The target is osmotically inducible protein OsmC, from the Asgard group.

Target sequence: MSDSQEEHKYDMISNWVKDKIVTIEIEGRHNIQVATPPDFWSESPKDILSPEELFVASALSCYGVSLHGVAKRFHAEFKDFHLSASGTLKQGEYGWEFAQITIKAKIVVETKKDQKRMVKAAERAHRYCLVANSMKCPIHLDYEVVIG

Starting binder: GKVVVEIEDENGQEIRFSISVSPEDDLEESVKDAVKLAVAMVQGTDDPDTPEAKEIAEIIAAALVGGGAEAVTFFLLGHRIRVYLQ

Backbone model:
């Protein structure tokens, strides 16, 4: 046993629905539909997410759940936080790709002690976000910690 | 007002953070606190009170608060760090 590695697998399937719409199906979860976005398909349904939106959402949600967990680890008390993200596409040599994602956070704390702790926790949540760390494009972070 | 810190690593990834400062706050101490946190982030340590962080914080706060600089930029461990008041 010179090498031992723990692995975690995330299995899912996809089925064609019609046009440029497919499913994503994960055992034990509600199925979702995914479609080419309006930028690349003018008749895209307004109520169906795109792969591009799922890509950005994965970075944003990973940050959000990590922020809560890291704050607890640093004993940082917060009253609330509000997150947003944007992803920017660029046209490269072989087609469209993401140029970057920016995650924005506004974090509300009660004390200066928690402000200092949350400044640190917010950076650590970003540094250790496995989803963002797996992406080729840069993931920028812009956050504010306010006492409120 | 706010103390704003911008950090750019060797790969062009950017982290910008700000902390609020009220009229009742000691502005110089607020700048020092922000700078120490930024230095610790770049050093990869949880301890913002290292001798290096304290020394840098004193210099930056003196320039921004006492010296009237609009912004101060310094380089640490391959990171470009810019500090200013808003």
């Amino acid at each position: 046993m010179s090498d031992s590695q723990e692995e975690h697998k995330y299995d899912m399937i996809s089925n064609w629905v019609k046009d440029k719409i497919v499913t994503i199906e994960i055992e034990g979860r509600h199925n979702i539909q995914v479609a080419t976005p309006p930028d690349f398909w003018s008749e895209s349904p307004k109520d169906i997410l795109s792969p591009e939106e799922l890509f950005v959402a994965s970075a944003l949600s990973c940050y959000g759940v990590s922020l809560h967990g890291v704050a607890k680890r640093f004993h940082a008390e917060f009253k609330d936080f509000h997150l947003s993200a944007s992803g920017t596409l660029k046209q490269g040599e072989y087609g469209w790709e993401f140029a970057q994602i920016t995650i924005k956070a506004k974090i509300v704390v009660e004390t200066k002690k928690d402000q200092k702790r949350m400044v640190k926790a917010a950076e650590r949540a970003h540094r250790y976000c496995l989803v963002a760390n797996s992406m080729k494009c840069p993931i920028h972070l812009d956050y504010e910690v306010v006492i409120g | 007002g706010k103390v704003v810190v911008e950090i750019e690593d060797e790969n062009g990834q950017e982290i910008r953070f700000s902390i609020s400062v009220s009229p009742e706050d000691d502005l110089e101490e607020s700048v020092k606190d922000a700078v120490k946190l930024a230095v610790a982030m770049v050093q990869g340590t949880d301890d913002p009170d290292t001798p290096e962080a304290k020394e840098i914080a004193e210099i930056i706060a003196a320039a921004l608060v006492g010296g009237g600089a609009e912004a101060v930029t310094f380089f640490l461990l391959g990171h470009r760090i810019r500090v200013y008041l808003q």

All structures and binding effects described here are computed predictions, not measurements.

Binder Asp33 forms a salt bridge with target Lys116, Leu37 rests against target Lys116 and Val119, and Gln43 has no lasting contact. Do the mutations p.Asp33Phe, p.Leu37Phe and p.Gln43Arg disrupt association? Yes, predicted association is weakened. Both rings reach target Val119 and Arg43 stays unengaged, but the salt bridge goes and binder Met41 leaves Val119, losses that may outweigh the new packing.

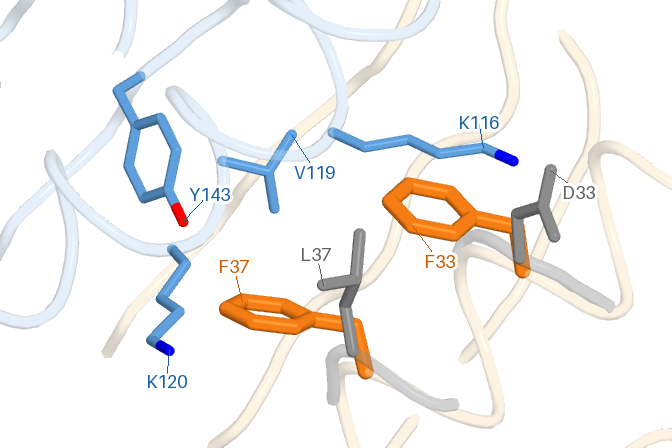
Binder p.Leu37Phe and p.Asp33Phe near target Lys116, Val119 and Lys120, with old side chains gray, new ones orange and target residues blue. The close-ups each come from a single predicted structure, whose polar contacts are dashed; the text counts only contacts that most of the models share.

Binder Met41 touches target Val119 and Glu123 and hydrogen-bonds to Arg127 through its backbone. Is p.Met41Ile, together with p.Asp33Phe at the Lys116 salt bridge, a help, a hindrance or neither? A large hindrance, as modelled. Phe33 meets only target Lys116 and Ile41 only Glu123, so polar bonds seem to be surrendered for little packing.

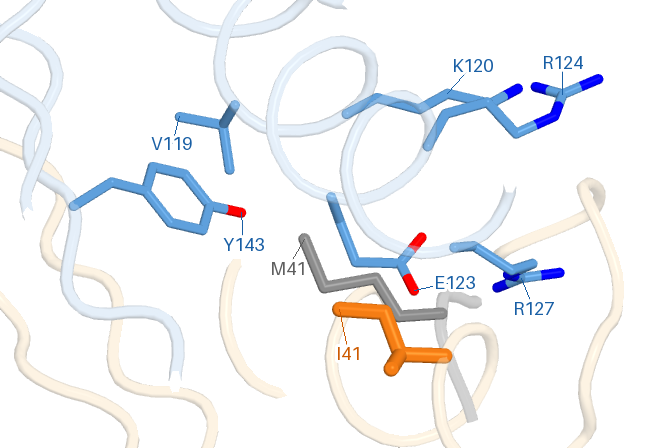
Binder p.Met41Ile near target Val119, Glu123 and Arg127.

Binder Ser30, Pro48 and Ala62 make no lasting target contact. Which tag fits the p.Ser30Asp, p.Pro48Glu, p.Ala62Arg mutant: better, worse or tie? Better, by prediction, and it becomes the parent sequence. Asp30 pairs with target Lys112 and Glu48 with target Lys120, while Arg62 finds no partner. The added acids probably suit this lysine-rich target helix, though neither is tested alone.

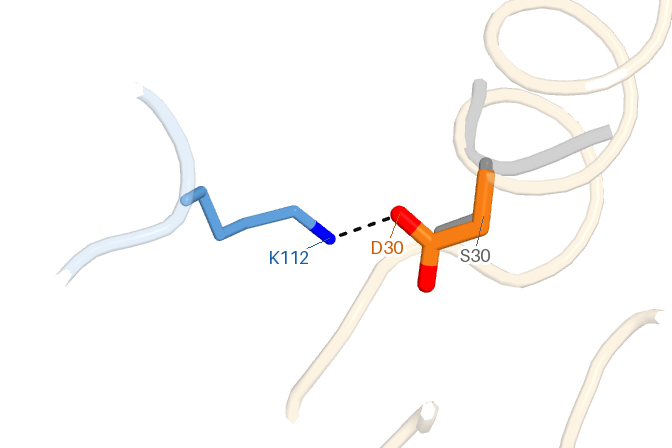
Binder p.Ser30Asp beside target Lys112.

On the binder's second strand, Glu14 lies against target His140 and Arg16 against Asp142; on its first helix, Leu37 touches target Val119 and Lys120. How do p.Glu14Asp, p.Arg16Ile and p.Leu37Val affect binding? Very unfavourably: predicted binding suffers badly. The backbone bonds between the strands survive, but the shorter Val37 misses Val119, and Ile16 offers no positive charge to Asp142. Either could contribute.

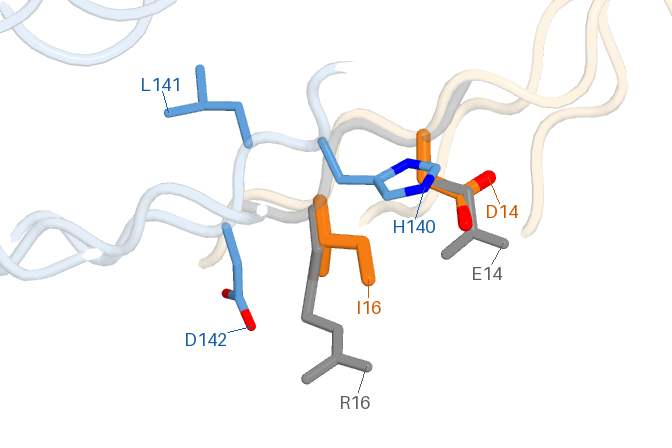
Binder p.Arg16Ile and p.Glu14Asp opposite target His140, Leu141 and Asp142.

Between those strand residues, binder Ile15 nestles against target His126 and Leu141. Do p.Glu14Arg, p.Ile15Phe and p.Arg16His disrupt association? Yes, severely, in the prediction. Arg14 keeps the old contacts and His16 hydrogen-bonds to target Asp142, but Phe15 loses Leu141. The ring may fit poorly, and mostly neutral histidine may be a weak substitute for arginine.

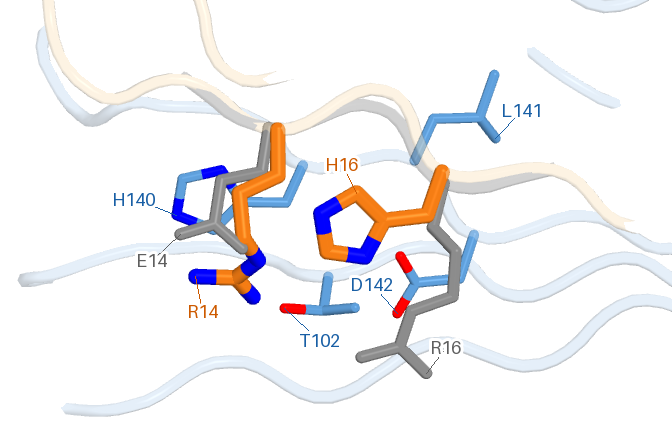
Binder p.Arg16His and p.Glu14Arg opposite target His140 and Asp142.

Binder Asp33 still pairs with target Lys116, Leu37 touches Val119 and Lys120, and Met41 reaches Val119, Glu123 and Arg127. What is your verdict on p.Asp33Phe, p.Leu37Phe and p.Met41Ile together? A predicted help, and all are carried forward. Phe33 covers target Lys116, Val119 and Lys120, Phe37 spans Val119, Lys120 and Glu123, and Ile41 touches Glu123. The rings probably form one greasy patch over the valine and the lysines' hydrocarbon stems. Subsets fared badly before Asp30 and Glu48 arrived, so the gain seems to depend on context.

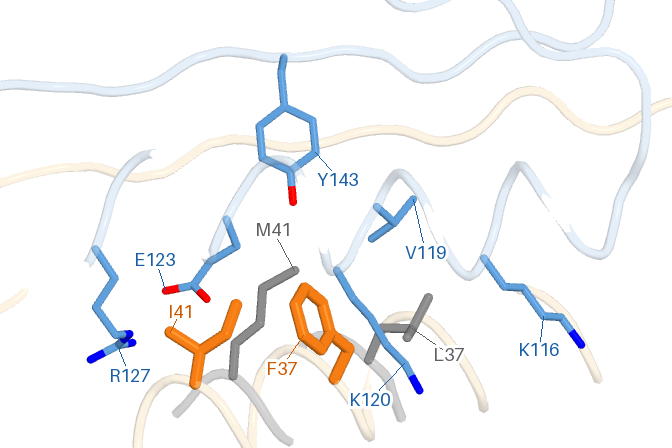
Binder p.Leu37Phe and p.Met41Ile along target Val119, Lys120, Glu123 and Arg127.

Binder Arg16 forms a salt bridge with target Asp142, as does loop residue Asp46 with target Arg124, while Ser20 hydrogen-bonds to target Gln115, Val145 and Ile147. Is the p.Arg16Val, p.Ser20His, p.Asp46Lys mutant better, worse or a tie? Far worse, as computed. Both bridges vanish, with Lys46 only grazing the like-charged Arg124. His20 gains a bond to target Glu144 but loses Val145 and Ile147, perhaps being too bulky for the strand's end.

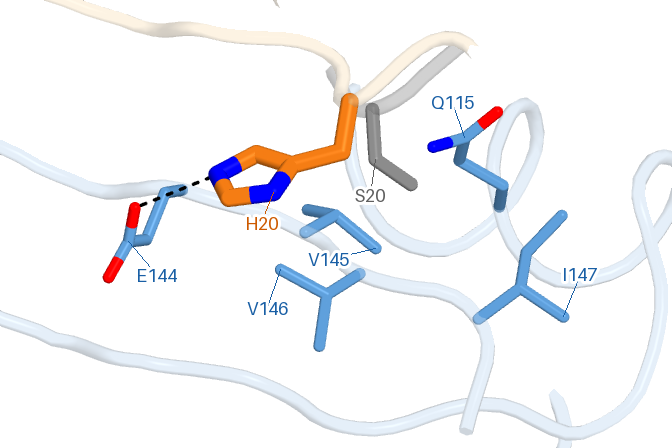
Binder p.Ser20His near target Gln115, Glu144, Val145 and Ile147.

Binder Asp30 pairs with target Lys112, Phe33 covers Lys116, Val119 and Lys120, and Ile41 touches Glu123. How would you characterise the reversions p.Asp30Ser, p.Phe33Asp and p.Ile41Met? Strongly unfavourable for predicted binding. Ser30 hardly reaches Lys112, Asp33 keeps only Lys116, through a salt bridge, and Met41 still touches Glu123. Binder Asp46 also displaces Glu48 as partner to target Lys120. The restored bridge apparently cannot repay the losses.

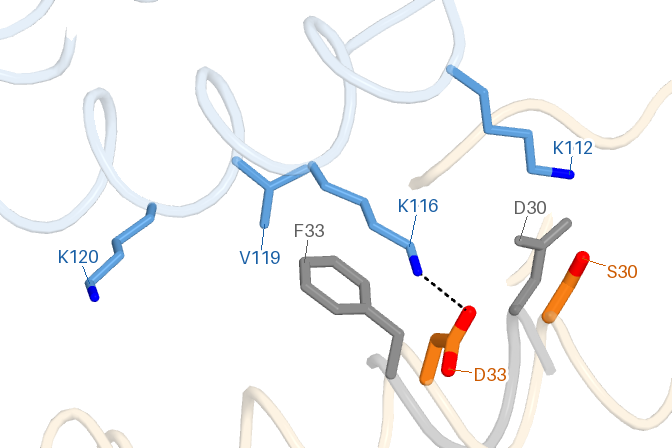
Binder p.Phe33Asp and p.Asp30Ser facing target Lys112, Lys116, Val119 and Lys120.

Binder Phe17 sits against target Val119 and Tyr143, and loop residue Asp25 pairs with target Lys112. Do p.Phe17Tyr and p.Asp25Glu disrupt association? Yes, modelled association weakens. Tyr17 keeps the same neighbours, but Glu25 merely brushes Lys112, and binder Ser20 loses several contacts. The longer acid may misplace its charge, or the hydroxyl may be unwelcome in a greasy site.

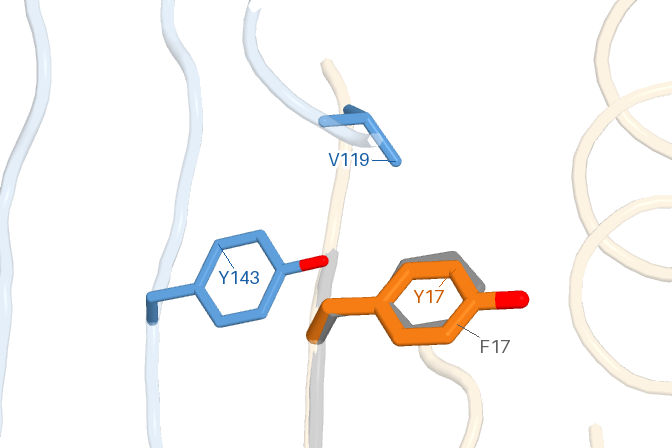
Binder p.Phe17Tyr against target Val119 and Tyr143.

Binder Gln13 leans on target Ile139, Glu14 on His140, and Phe33 on the patch around Val119. Do p.Gln13Asn, p.Glu14Arg and p.Phe33Asp help, hinder or do neither? They hinder predicted binding. Asn13 trades packing for a bond to the Ile139 backbone, Arg14 preserves its contacts, and Asp33 retreats to target Lys116. Losing the ring is a plausible cause.

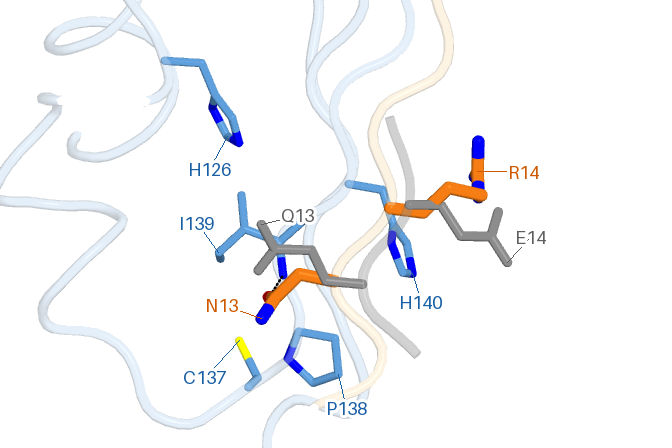
Binder p.Glu14Arg and p.Gln13Asn near target Ile139 and His140.

Binder Asp25 and Glu48 form salt bridges with target Lys112 and Lys120, respectively. Which tag suits the p.Asp25Glu, p.Glu48Lys mutant? Worse, by a wide predicted margin. Glu25 again makes only glancing contact and Lys48 disengages. Both bridges are gone, and the positive target helix probably repels the added lysine.

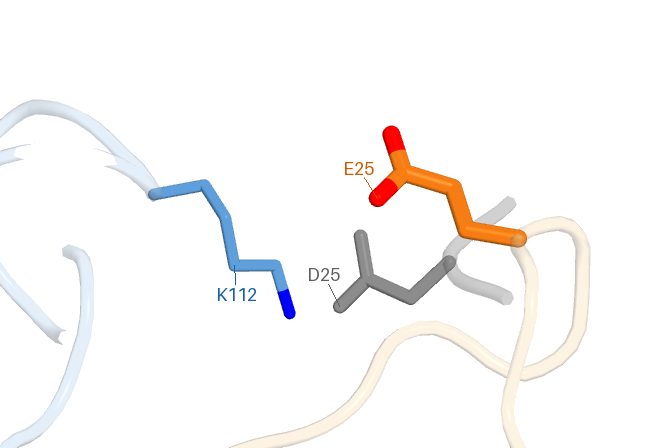
Binder p.Asp25Glu beside target Lys112.

Binder Lys2 pairs with target Glu144, Glu14 lies against His140, and Ser18 makes backbone bonds with Tyr143 and Val145. What effect do p.Lys2Ile, p.Glu14Ile and p.Ser18Pro have? A very unfavourable one on predicted binding. No reliable binding arrangement emerges, so new contacts cannot be read. Proline lacks the backbone NH needed for strand pairing, making it the leading suspect, though unproven.

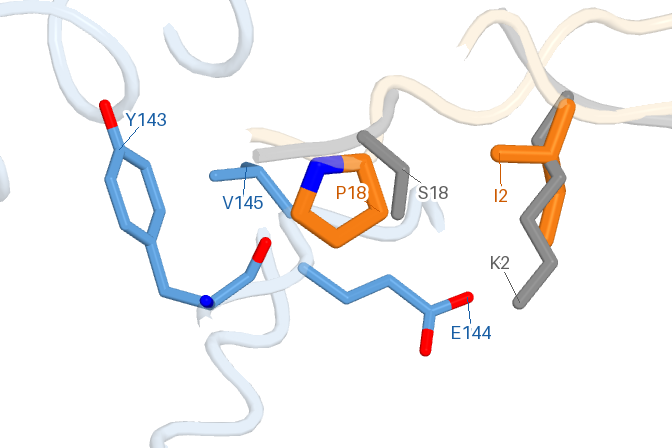
Binder p.Ser18Pro and p.Lys2Ile, overlaid on the parent's pose, near target Tyr143, Glu144 and Val145.

Binder Phe33 and Phe37 share target Val119 and Lys120, and Glu48 pairs with that lysine. Do p.Phe33Asp, p.Phe37Leu and p.Glu48Asp disrupt association? Yes, association is predicted to suffer. Asp48 keeps the bridge, but Asp33 contacts only target Lys116, Leu37 shifts from Glu123 toward Lys116, and binder Ser20 loosens its hold. The paired rings seem to cover this helix better.

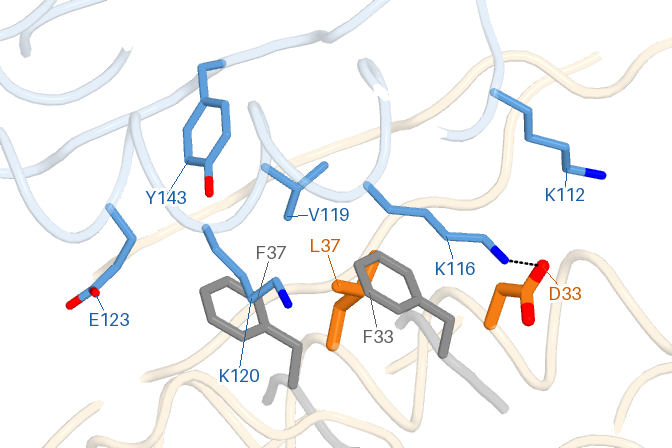
Binder p.Phe37Leu and p.Phe33Asp facing target Lys116, Val119, Lys120 and Glu123.

Binder Ser18 bonds through its backbone to target Tyr143 and Val145, while Ile19 touches target Gln115 and Val119. What is the verdict on p.Ser18Ala with p.Ile19Leu? A help, as computed, and both join the parent sequence. Ala18 keeps the strand pairing and adds contact with target Glu144, Leu19 retains Gln115 but not Val119, and binder Gln13 gains a bond to the target Ile139 backbone. The strand may sit more snugly, but credit cannot be divided.

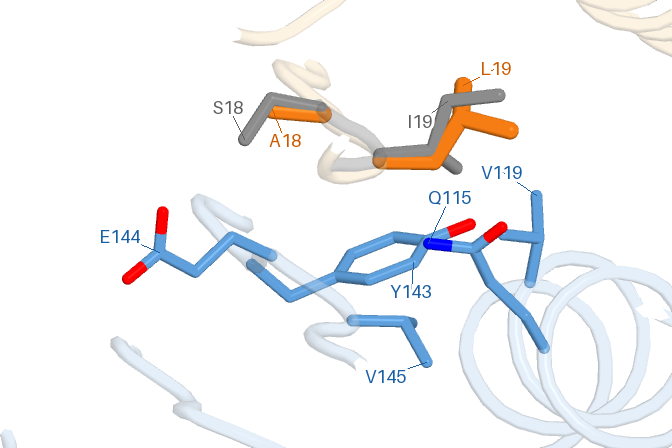
Binder p.Ser18Ala and p.Ile19Leu near target Gln115, Val119 and Glu144.

Binder Glu14 lies against target His140, and Asp30 pairs with target Lys112. Is the p.Glu14Arg, p.Asp30Trp mutant better, worse or a tie? Worse, in the model. Arg14 adds a hydrogen bond to His140, and Trp30 spreads over target Lys112, Gln115 and Lys116. Broader contact apparently does not replace the charge pair.

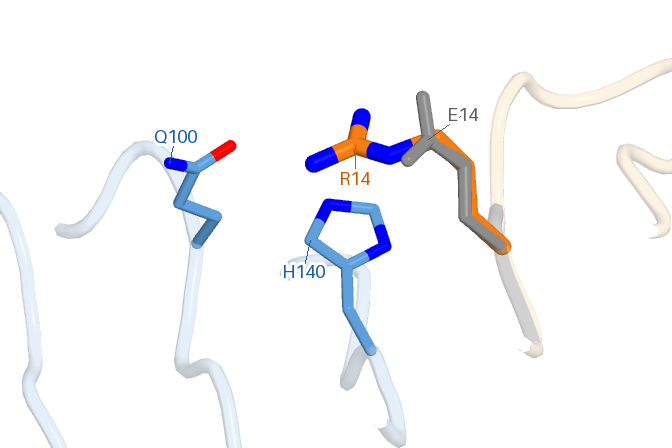
Binder p.Glu14Arg near target Gln100 and His140.

Binder Glu14 still neighbours target His140, and the two phenylalanines cover the target helix from Lys116 to Glu123. How would you characterise p.Glu14Asp, p.Phe33Gln and p.Phe37Glu? Highly unfavourable: predicted binding drops sharply. Asp14 adds a hydrogen bond to His140, but Gln33 touches only Lys116, and Glu37 keeps Val119 and Lys120 without forming a salt bridge. Polar groups are probably poor cover for the valine.

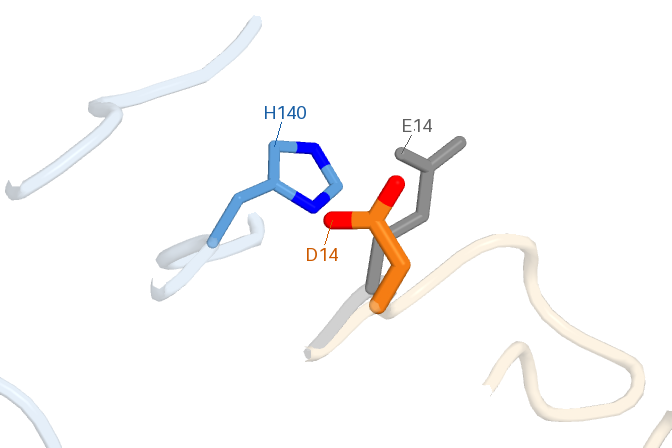
Binder p.Glu14Asp beside target His140.

Binder Ile15 rests on target Leu141, and Ile41 on target Glu123. Do p.Ile15Thr and p.Ile41Thr disrupt association? Yes, computed association is weaker. Both threonines keep the same partners, so the contacts alone do not explain it. Their smaller, more polar side chains may bury less greasy surface.

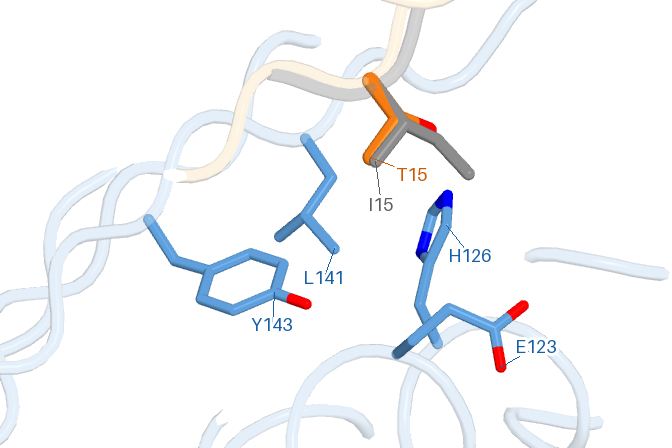
Binder p.Ile15Thr near target His126 and Leu141.

Binder Glu8 has no lasting target contact, while Glu14 touches target His140 and bonds to the Leu141 backbone. Are p.Glu8Val and p.Glu14Arg a help, a hindrance or neither? Neither, really: predicted binding is about the same, and the parent sequence stays. Val8 remains unengaged and Arg14 keeps the same contacts. This suggests that earlier mutants carrying Arg14 suffered mainly from their other mutations.

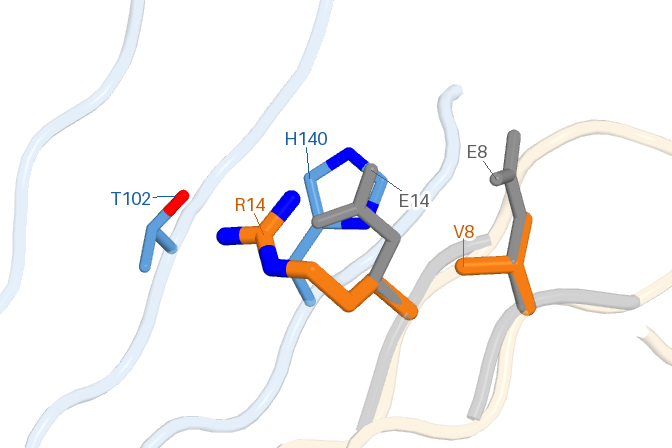
Binder p.Glu14Arg and p.Glu8Val, with target Thr102 and His140.

With binder Glu14 against target His140 and Phe33 over target Lys116, Val119 and Lys120, which tag fits p.Glu14Val plus p.Phe33Asp? Far worse, by prediction. Val14 keeps the strand contacts, but Asp33 holds only Lys116, and binder Phe37 slips off target Glu123. Disruption of the aromatic patch is the likelier cause, although valine may contribute.

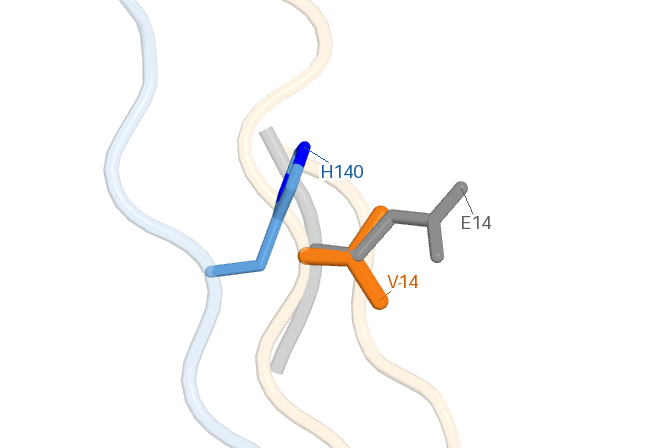
Binder p.Glu14Val beside target His140.

The best design carries p.Ser18Ala, p.Ile19Leu, p.Ser30Asp, p.Asp33Phe, p.Leu37Phe, p.Met41Ile, p.Pro48Glu and p.Ala62Arg. It is predicted to bind far better than the starting binder, with a confidently modelled interface.

Final binder: GKVVVEIEDENGQEIRFALSVSPEDDLEEDVKFAVKFAVAIVQGTDDEDTPEAKEIAEIIARALVGGGAEAVTFFLLGHRIRVYLQ

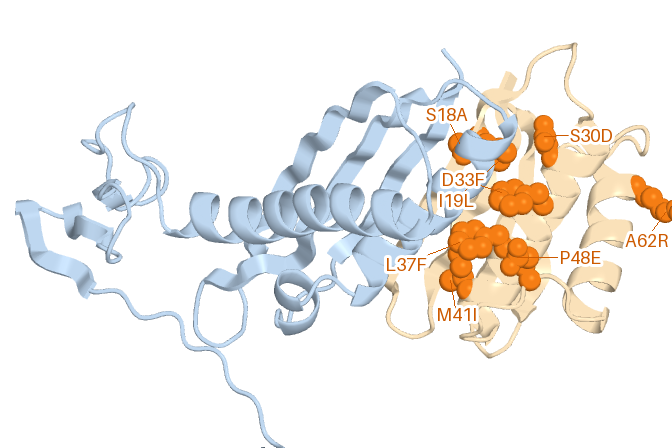
The final complex, with the target pale blue, the binder pale orange and side chains that differ from the start as orange spheres.

The predictions favour a binder whose residues 13 to 20 pair as a strand with target Ile139 to Ile147. Along it, they favour hydrophobic Ile15 and Phe17 against target Leu141, Val119 and Tyr143, positive Arg16 opposite Asp142, Ala18 with Leu19, and a small hydrogen-bonding Ser20. Position 14 works largely through its backbone and appears to accept glutamate or arginine.

Against the target helix, they favour Phe33 and Phe37 over Val119 and the neighbouring lysine stems, accompanied by Ile41 at Glu123. Acids belong around that patch: binder Asp25 and Asp30 for target Lys112, Glu48 for Lys120, and Asp46 for Arg124.

Because mutations came in groups, the warnings are inferences. The predictions argue against proline in the pairing strand, lysine at binder position 46 or 48, lengthening Asp25, giving up the charge at 16 or 30, and making the hydrophobic positions polar once the patch is complete.